# A nanobody against a MazF family protein

Our target was a protein annotated as a MazF family transcriptional regulator, from a marine sediment metagenome. Its site joined a helix, running from L103 to L114, to neighbouring strands and loops, with hydrophobic side chains bordered by charged ones.

The target sequence: MELRRGHIISINKKEWQHSKSKPYRPALVVIEGKGEYTIAAPITHVKKRNKYCIEIHSPDDLVEGSLKYKVSYIKVNDTQPISNKSIRKIIGRINQEKIKEVLTILDEILEKKLIK

The starting nanobody: QVQLVESGGGLVQAGGSLRLSCAASGRTLPPLLMGWFRQAPGKEREFVAAITGVLGSTYYADSVKGRFTISRDNAKNTVYLQMNSLKPEDTAVYYCAAGFSVDSPEGYSRGSFYWGQGTQVTVSS

Backbone model:
Amino acid sequence: MELRRGHIISINKKEWQHSKSKPYRPALVVIEGKGEYTIAAPITHVKKRNKYCIEIHSPDDLVEGSLKYKVSYIKVNDTQPISNKSIRKIIGRINQEKIKEVLTILDEILEKKLIK
Amino acid sequence: QVQLVESGGGLVQAGGSLRLSCAASGRTLPPLLMGWFRQAPGKEREFVAAITGVLGSTYYADSVKGRFTISRDNAKNTVYLQMNSLKPEDTAVYYCAAGFSVDSPEGYSRGSFYWGQGTQVTVSS
Repeated sequence: MELRRGHIISINKKEWQHSKSKPYRPALVVIEGKGEYTIAAPITHVKKRNKYCIEIHSPDDLVEGSLKYKVSYIKVNDTQPISNKSIRKIIGRINQEKIKEVLTILDEILEKKLIK
Repeated sequence: QVQLVESGGGLVQAGGSLRLSCAASGRTLPPLLMGWFRQAPGKEREFVAAITGVLGSTYYADSVKGRFTISRDNAKNTVYLQMNSLKPEDTAVYYCAAGFSVDSPEGYSRGSFYWGQGTQVTVSS
């Protein structure tokens, strides 16, 4: 299984120790890692009032696969490393416009952390 | 754990150039952010330059814009700082930093950021 930026993956909830949700959780691959780790953003169906959460519409924003809900949200402000061993499977891939939106928001978040 | 190793510091005359390198030692995660900070004697540590791991966007302190260039080699998990037109006020210990997460409440003061031990840059008149 070869991971690429923009893949939507299913991962074991134990990777996020404080998760109270289902055993498996979708996430967006942001930086594919060589070897042991990948950097990913969690995906949720629960909207929060957070400008760093980006809507995904299934199937319109996907080039492959599907998500359980018609509307889901990428939590860009929760982007973090995950173990490659926790990845169950690839369940889809977002389109280029959506990945560009995600990366732009991520850069904005990182810039603000530098200034503070 | 990640260990950052800086190199390339030294003594140089004003107007000269140096190139700093920072390599992650061992098996490391791809970073979201890598950068350089510096600390002169009696002063607080200050931001110098950073590069993001996703878009490769670069950021510079005003005092170094146009003179310093940050770049990266993703295959080697290494970041470089090319320092040109060096001035005596650039004299400091330069620290490499790497961040792997955006959810840290304290940014650089939490375990999501790693710091090198520093390399001395001295610019003589």

I'll number each chain sequentially, without an antibody scheme. Every structure and binding effect I describe was computed, and none was measured.

At the start, the binder's CDR1 lay against the target's strands, CDR2 followed the helix, and CDR3 reached the loop around T79. Each mutant was made from, and compared with, the best design so far.

## CDR1 and CDR2 at the hydrophobic patch

Binding with L29F and L32V, both in CDR1, was predicted to worsen greatly. The binder's L29 had rested on the target's Y37 and P81, and L32 on I39, T79 and L110. The mutant could not be placed reliably. Perhaps shape mattered here as well as hydrophobicity, though either replacement could have been responsible.

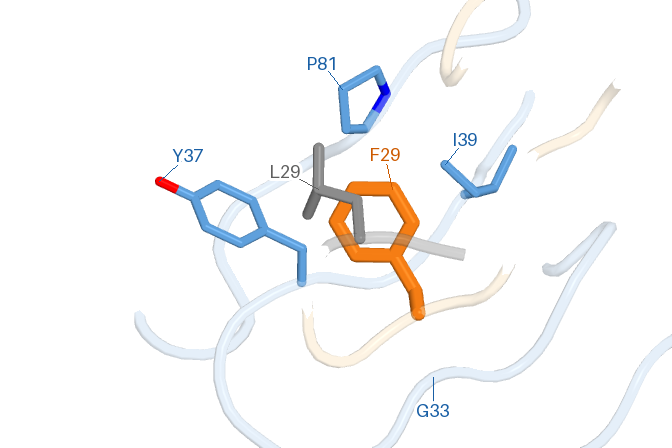
L29F near the target's Y37, I39 and P81, with the old side chain gray, the new one orange and target residues blue. Throughout, dashed lines are the polar contacts of just the one model drawn; some don't hold up in repeat predictions, and the text doesn't count them.

The V54P mutant showed better predicted binding, and we carried it forward. In CDR2, valine had touched the target's I31 and L103. Proline instead met L106 and L110, and its backbone hydrogen-bonded to the target's R5. Its ring restricts the backbone, which may have held the loop in a useful shape.

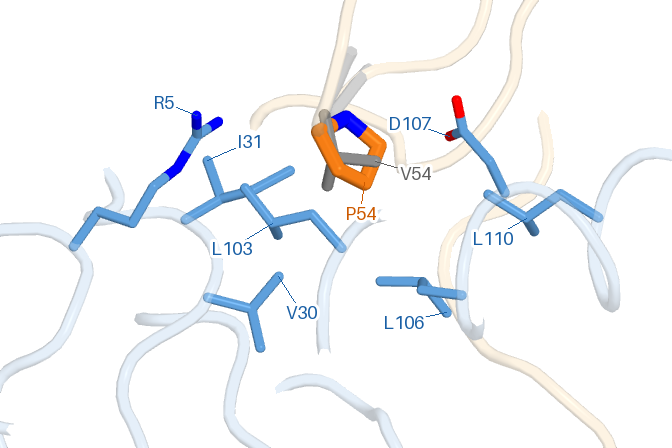
V54P among the target's R5, I31, L103, L106 and L110.

## CDR3 and the charged side of the helix

The prediction classed E106D, in CDR3, as affinity-reducing. Neither acid made a steady contact with the target, yet the binder sat differently. The contacts did not explain this loss.

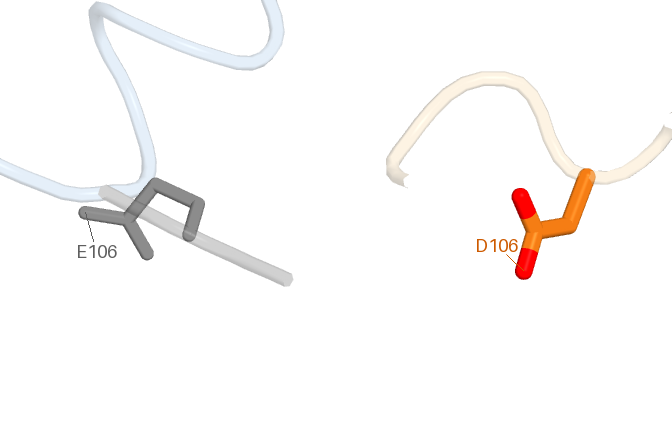
E106D in the superimposed designs, with no target residue close enough to draw.

With R27H in CDR1 and Y59D in CDR2, the binder was a weaker predicted hit. H27 settled against the target's Y37, which arginine had only grazed, and P54 gained L103. But whereas Y59 had lain against the target's E111 and L114, aspartate merely brushed E111 and I115, and the framework's F47 lost L114. A short acid beside a glutamate seemed a poor substitute for an aromatic ring.

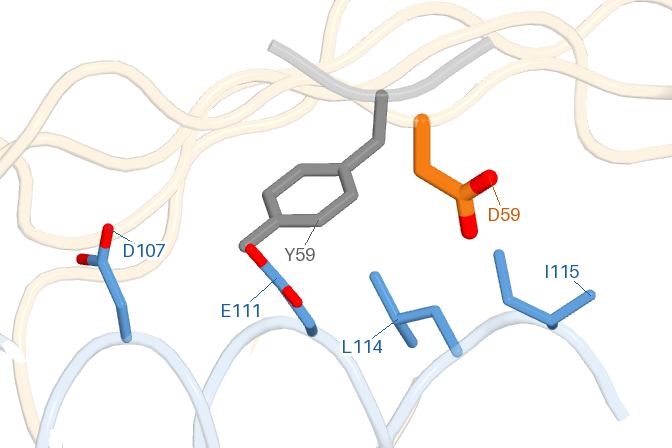
Y59D near the target's D107, E111, L114 and I115.

Our model suggested that Y59T greatly hindered recognition of the target. Threonine hardly reached the target's E111 and missed L114. This replacement came alone and added no charge, so I inferred that the tyrosine's reach and broad surface mattered.

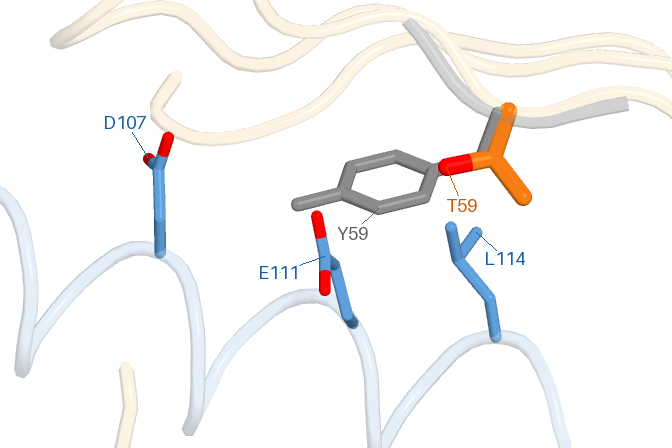
Y59T beside the target's D107, E111 and L114.

## Across the three loops

With L32K in CDR1 and S104N in CDR3, predicted affinity probably sank far below that of the best design so far. No dependable complex emerged. S104 had only skimmed the target's N77 and Q80, whereas L32 had nestled against I39, T79 and L110. A charge in that greasy setting was the likelier culprit, though it was not tested alone.

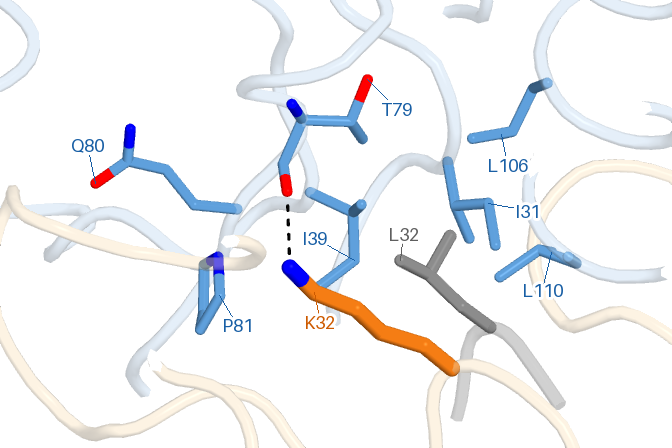
L32K among the target's I31, I39, T79, L106 and L110.

Binding with S57D was computed to worsen sharply. This CDR2 serine had hydrogen-bonded to the target's D107, and with aspartate the binder's position became uncertain. Presumably, trading a hydroxyl donor for a carboxylate both removed the bond and set two negative charges against each other.

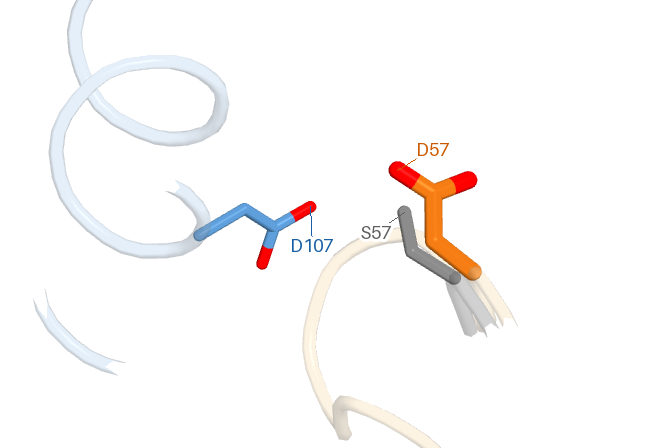
S57D beside the target's D107.

The S109G mutant showed essentially unchanged predicted binding, and we did not keep it. This CDR3 serine had no steady partner. Glycine came faintly into contact with the target's R5 and E32 as the binder adopted a different pose, with no evident benefit.

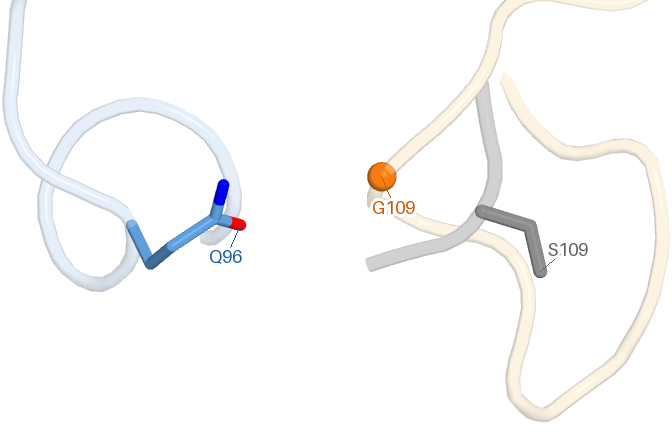
S109G in the superimposed designs, with the target's Q96.

The mutant pairing L32W in CDR1 with F113H in CDR3 was classed as strongly affinity-reducing in the prediction. It found no convincing placement. The binder's F113 had only grazed the target's K113 and L114, so I suspected that tryptophan was too bulky for the space by I39, T79 and L110.

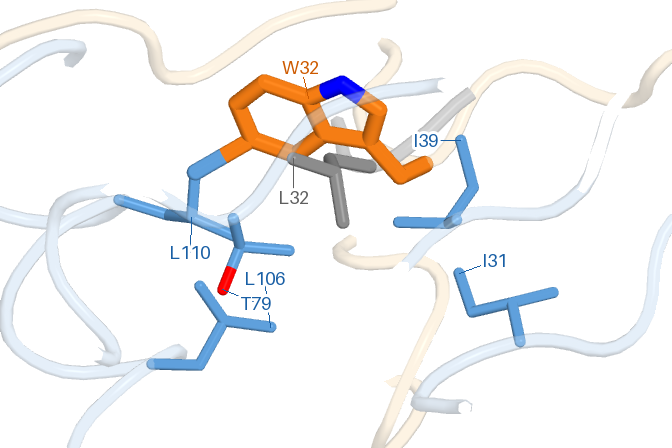
L32W among the target's I31, I39, T79, L106 and L110.

With G53H in CDR2 and S104N in CDR3, the binder was a far stronger predicted hit, and both replacements were carried forward. Glycine had scarcely met the target's R5 and I31, while histidine laid its ring against I31. N104 stayed peripheral, brushing N77 and no longer Q80.

The neighbours adjusted too. The binder's L32 gained I31, and L29 lost P81. P54 gave up L106 and its hydrogen bond to R5, but packed against R5 and L103. Fuller coverage of I31 was a plausible explanation, although neither replacement was isolated.

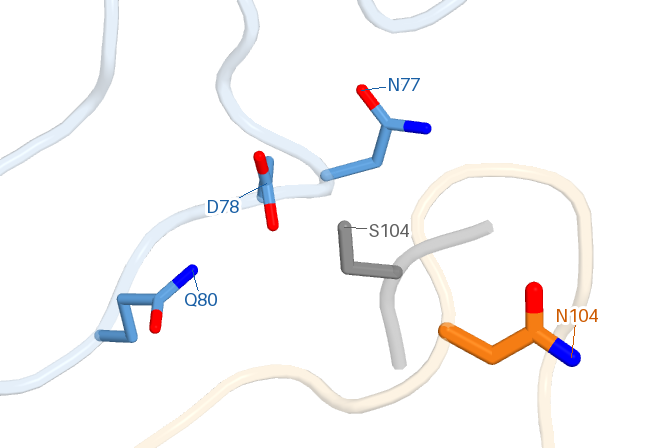
S104N near the target's N77, D78 and Q80.

## CDR1 on the strands, and the loops beside it

Our model suggested that L32I, with P105K in CDR3, severely hindered recognition. By then L32 touched the target's I31, I39, L106 and L110; isoleucine kept only I31 and L110, and the pose changed. K105 lost proline's faint contact with N77. Isoleucine's branching near the backbone may have fitted poorly, or losing proline may have loosened CDR3.

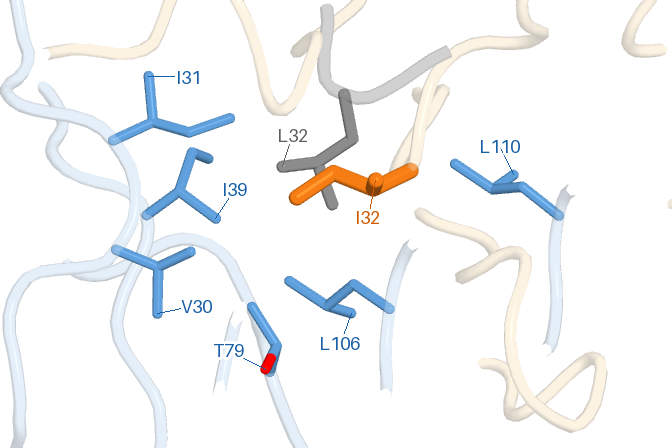
L32I among the target's I31, I39, L106 and L110.

With L29F and P30M together in CDR1, modelled affinity probably fell below that of the best design so far. L29 had been lying against the target's I31, Y37 and I39, but phenylalanine found no lasting partner. Methionine only grazed I31, where proline had sat snugly. The binder's D103 also lost a salt bridge to the target's K113. The larger side chains apparently did not fit this stretch.

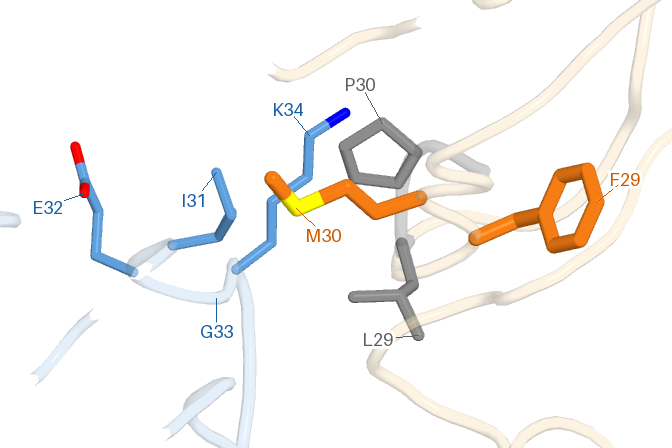
L29F and P30M in the superimposed designs, near the target's I31, E32, G33 and K34.

Binding with L29V in CDR1 and P54W in CDR2 was predicted to worsen greatly. Valine kept the target's Y37 and I39 but lost I31. Tryptophan added I31 to proline's partners, R5 and L103, and the binder's F113 gained L114. Those contacts hardly explained so large a drop; losing proline's backbone restraint was one possibility.

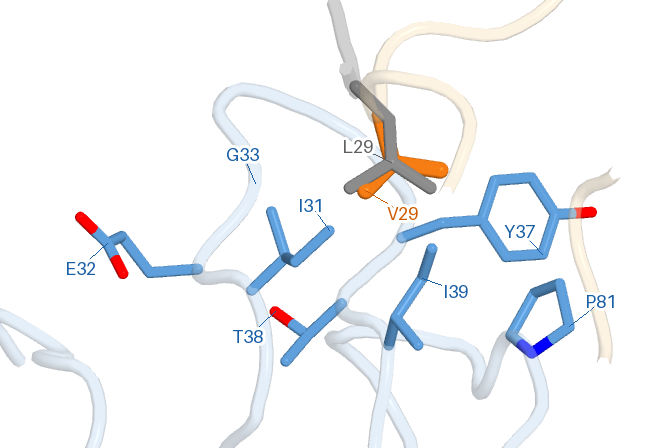
L29V near the target's I31, G33, Y37 and I39.

The mutant with L32E in CDR1 and L55V in CDR2 showed far poorer predicted binding. Its placement was unreliable. Glutamate brought a charge to leucine's hydrophobic seat, while valine shortened a side chain that had rested on the target's L103 and D107. Either could have hurt.

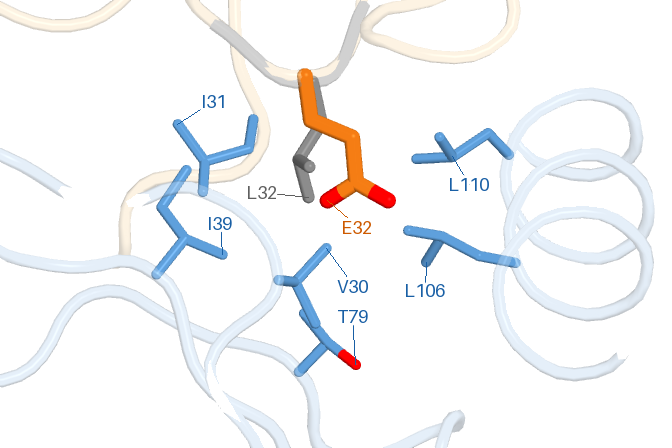
L32E in the superimposed designs, among the target's I31, I39, L106 and L110.

## The T79 loop and the surfaces around it

The prediction classed T52K in CDR2, combined with V102H in CDR3, as strongly affinity-reducing. Lysine kept threonine's packing against the target's D107 and L110, and exchanged its hydrogen bond to D107 for salt bridges with D107 and E111.

Meanwhile, V102 had touched the target's N77, T79, I109 and L110, with a backbone-to-backbone hydrogen bond to T79. Histidine lost all of this and met only D78, and the binder's P30 lost I31. I inferred that the ring was too large to let the backbones pair. The new salt bridges did not rescue the mutant.

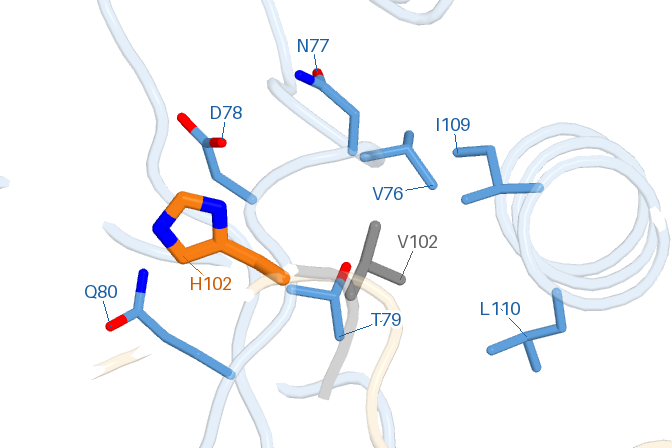
V102H near the target's N77, D78, T79, I109 and L110.

With L29V in CDR1 and V102A in CDR3, the binder was a stronger predicted hit, and we kept both. This time V29 retained the target's I31, Y37 and I39 and added G33. Alanine shed valine's packing but preserved the backbone bond to T79. Elsewhere, the binder's P54 gained I31, F100 gained P81, and P105 gained Y52.

Smaller side chains may have let the loops settle closer, though I could not divide the credit. Since valine was tolerated at position 29 here, P54W became the likelier cause of the earlier drop.

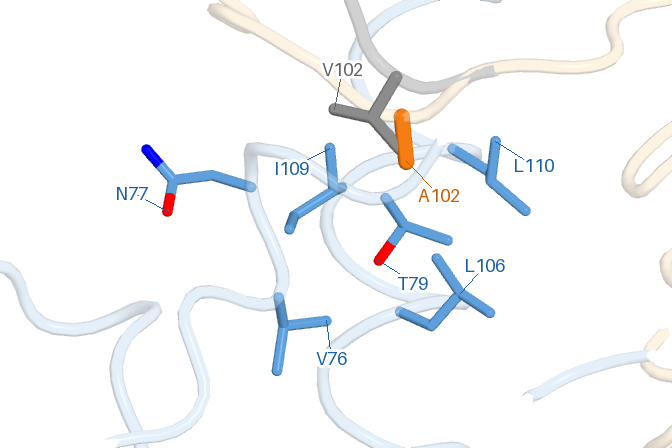
V102A near the target's N77, T79, I109 and L110.

Our model suggested that P30S, in CDR1, greatly hindered recognition. Proline had rested on the target's I31, and with serine no trustworthy arrangement emerged. A small polar residue probably supplied neither the nonpolar surface nor the loop rigidity of proline.

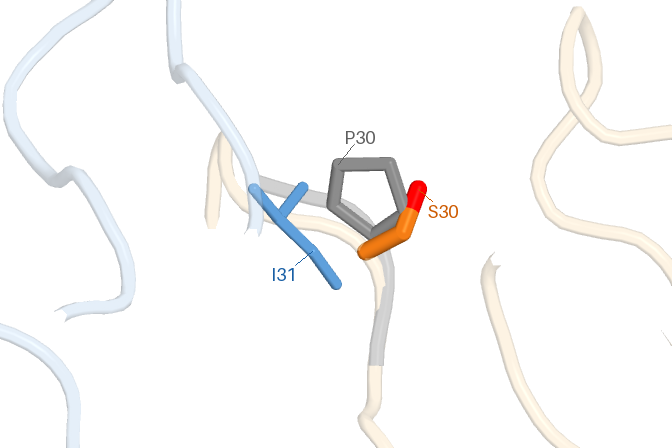
P30S in the superimposed designs, beside the target's I31.

## What this target wanted

The best design overall carried L29V, G53H, P54 from the V54P replacement, V102A and S104N. Its predicted binding was far better than at the start, and its interface was modelled with confidence.

The final sequence: QVQLVESGGGLVQAGGSLRLSCAASGRTVPPLLMGWFRQAPGKEREFVAAITHPLGSTYYADSVKGRFTISRDNAKNTVYLQMNSLKPEDTAVYYCAAGFSADNPEGYSRGSFYWGQGTQVTVSS

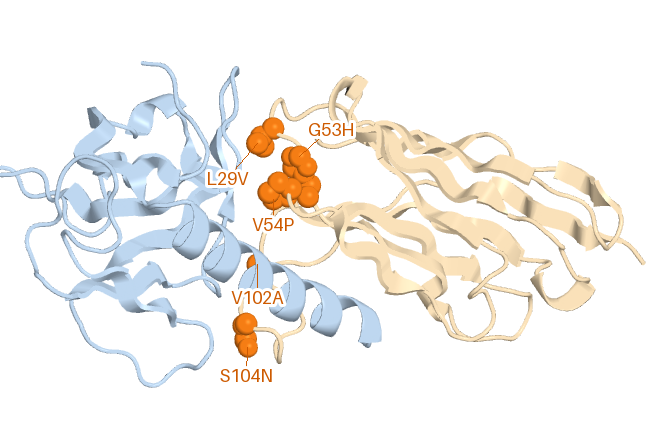
The whole final complex, with the target pale blue, the binder pale orange and side chains that differ from the start as orange spheres.

So what did the predictions favor? Around the target's I31, Y37 and I39, they favored close-fitting binder residues: valine or leucine at 29, proline at 30 and 54, and histidine at 53, which arrived together with N104. Leucine at 32 linked the strands to the helix. Every mutant that replaced it fared far worse, although each carried a second replacement.

Along the helix, they favored the binder's hydroxyls at 52 and 57 facing the target's D107, with L55 alongside. Y59 covered the target's E111 and L114, and the binder's L33, F37, F47 and A50 also surrounded L114. In CDR3, they favored a small residue at 102 whose backbone could pair with the target's T79.

They argued against an acid at 57, short side chains at 59, serine at 30, and probably against charge at 32 or bulky rings at 29, 32, 54 and 102. Even a conservative replacement without steady contacts, E106D, lowered predicted binding, so the rest of CDR3 also called for care.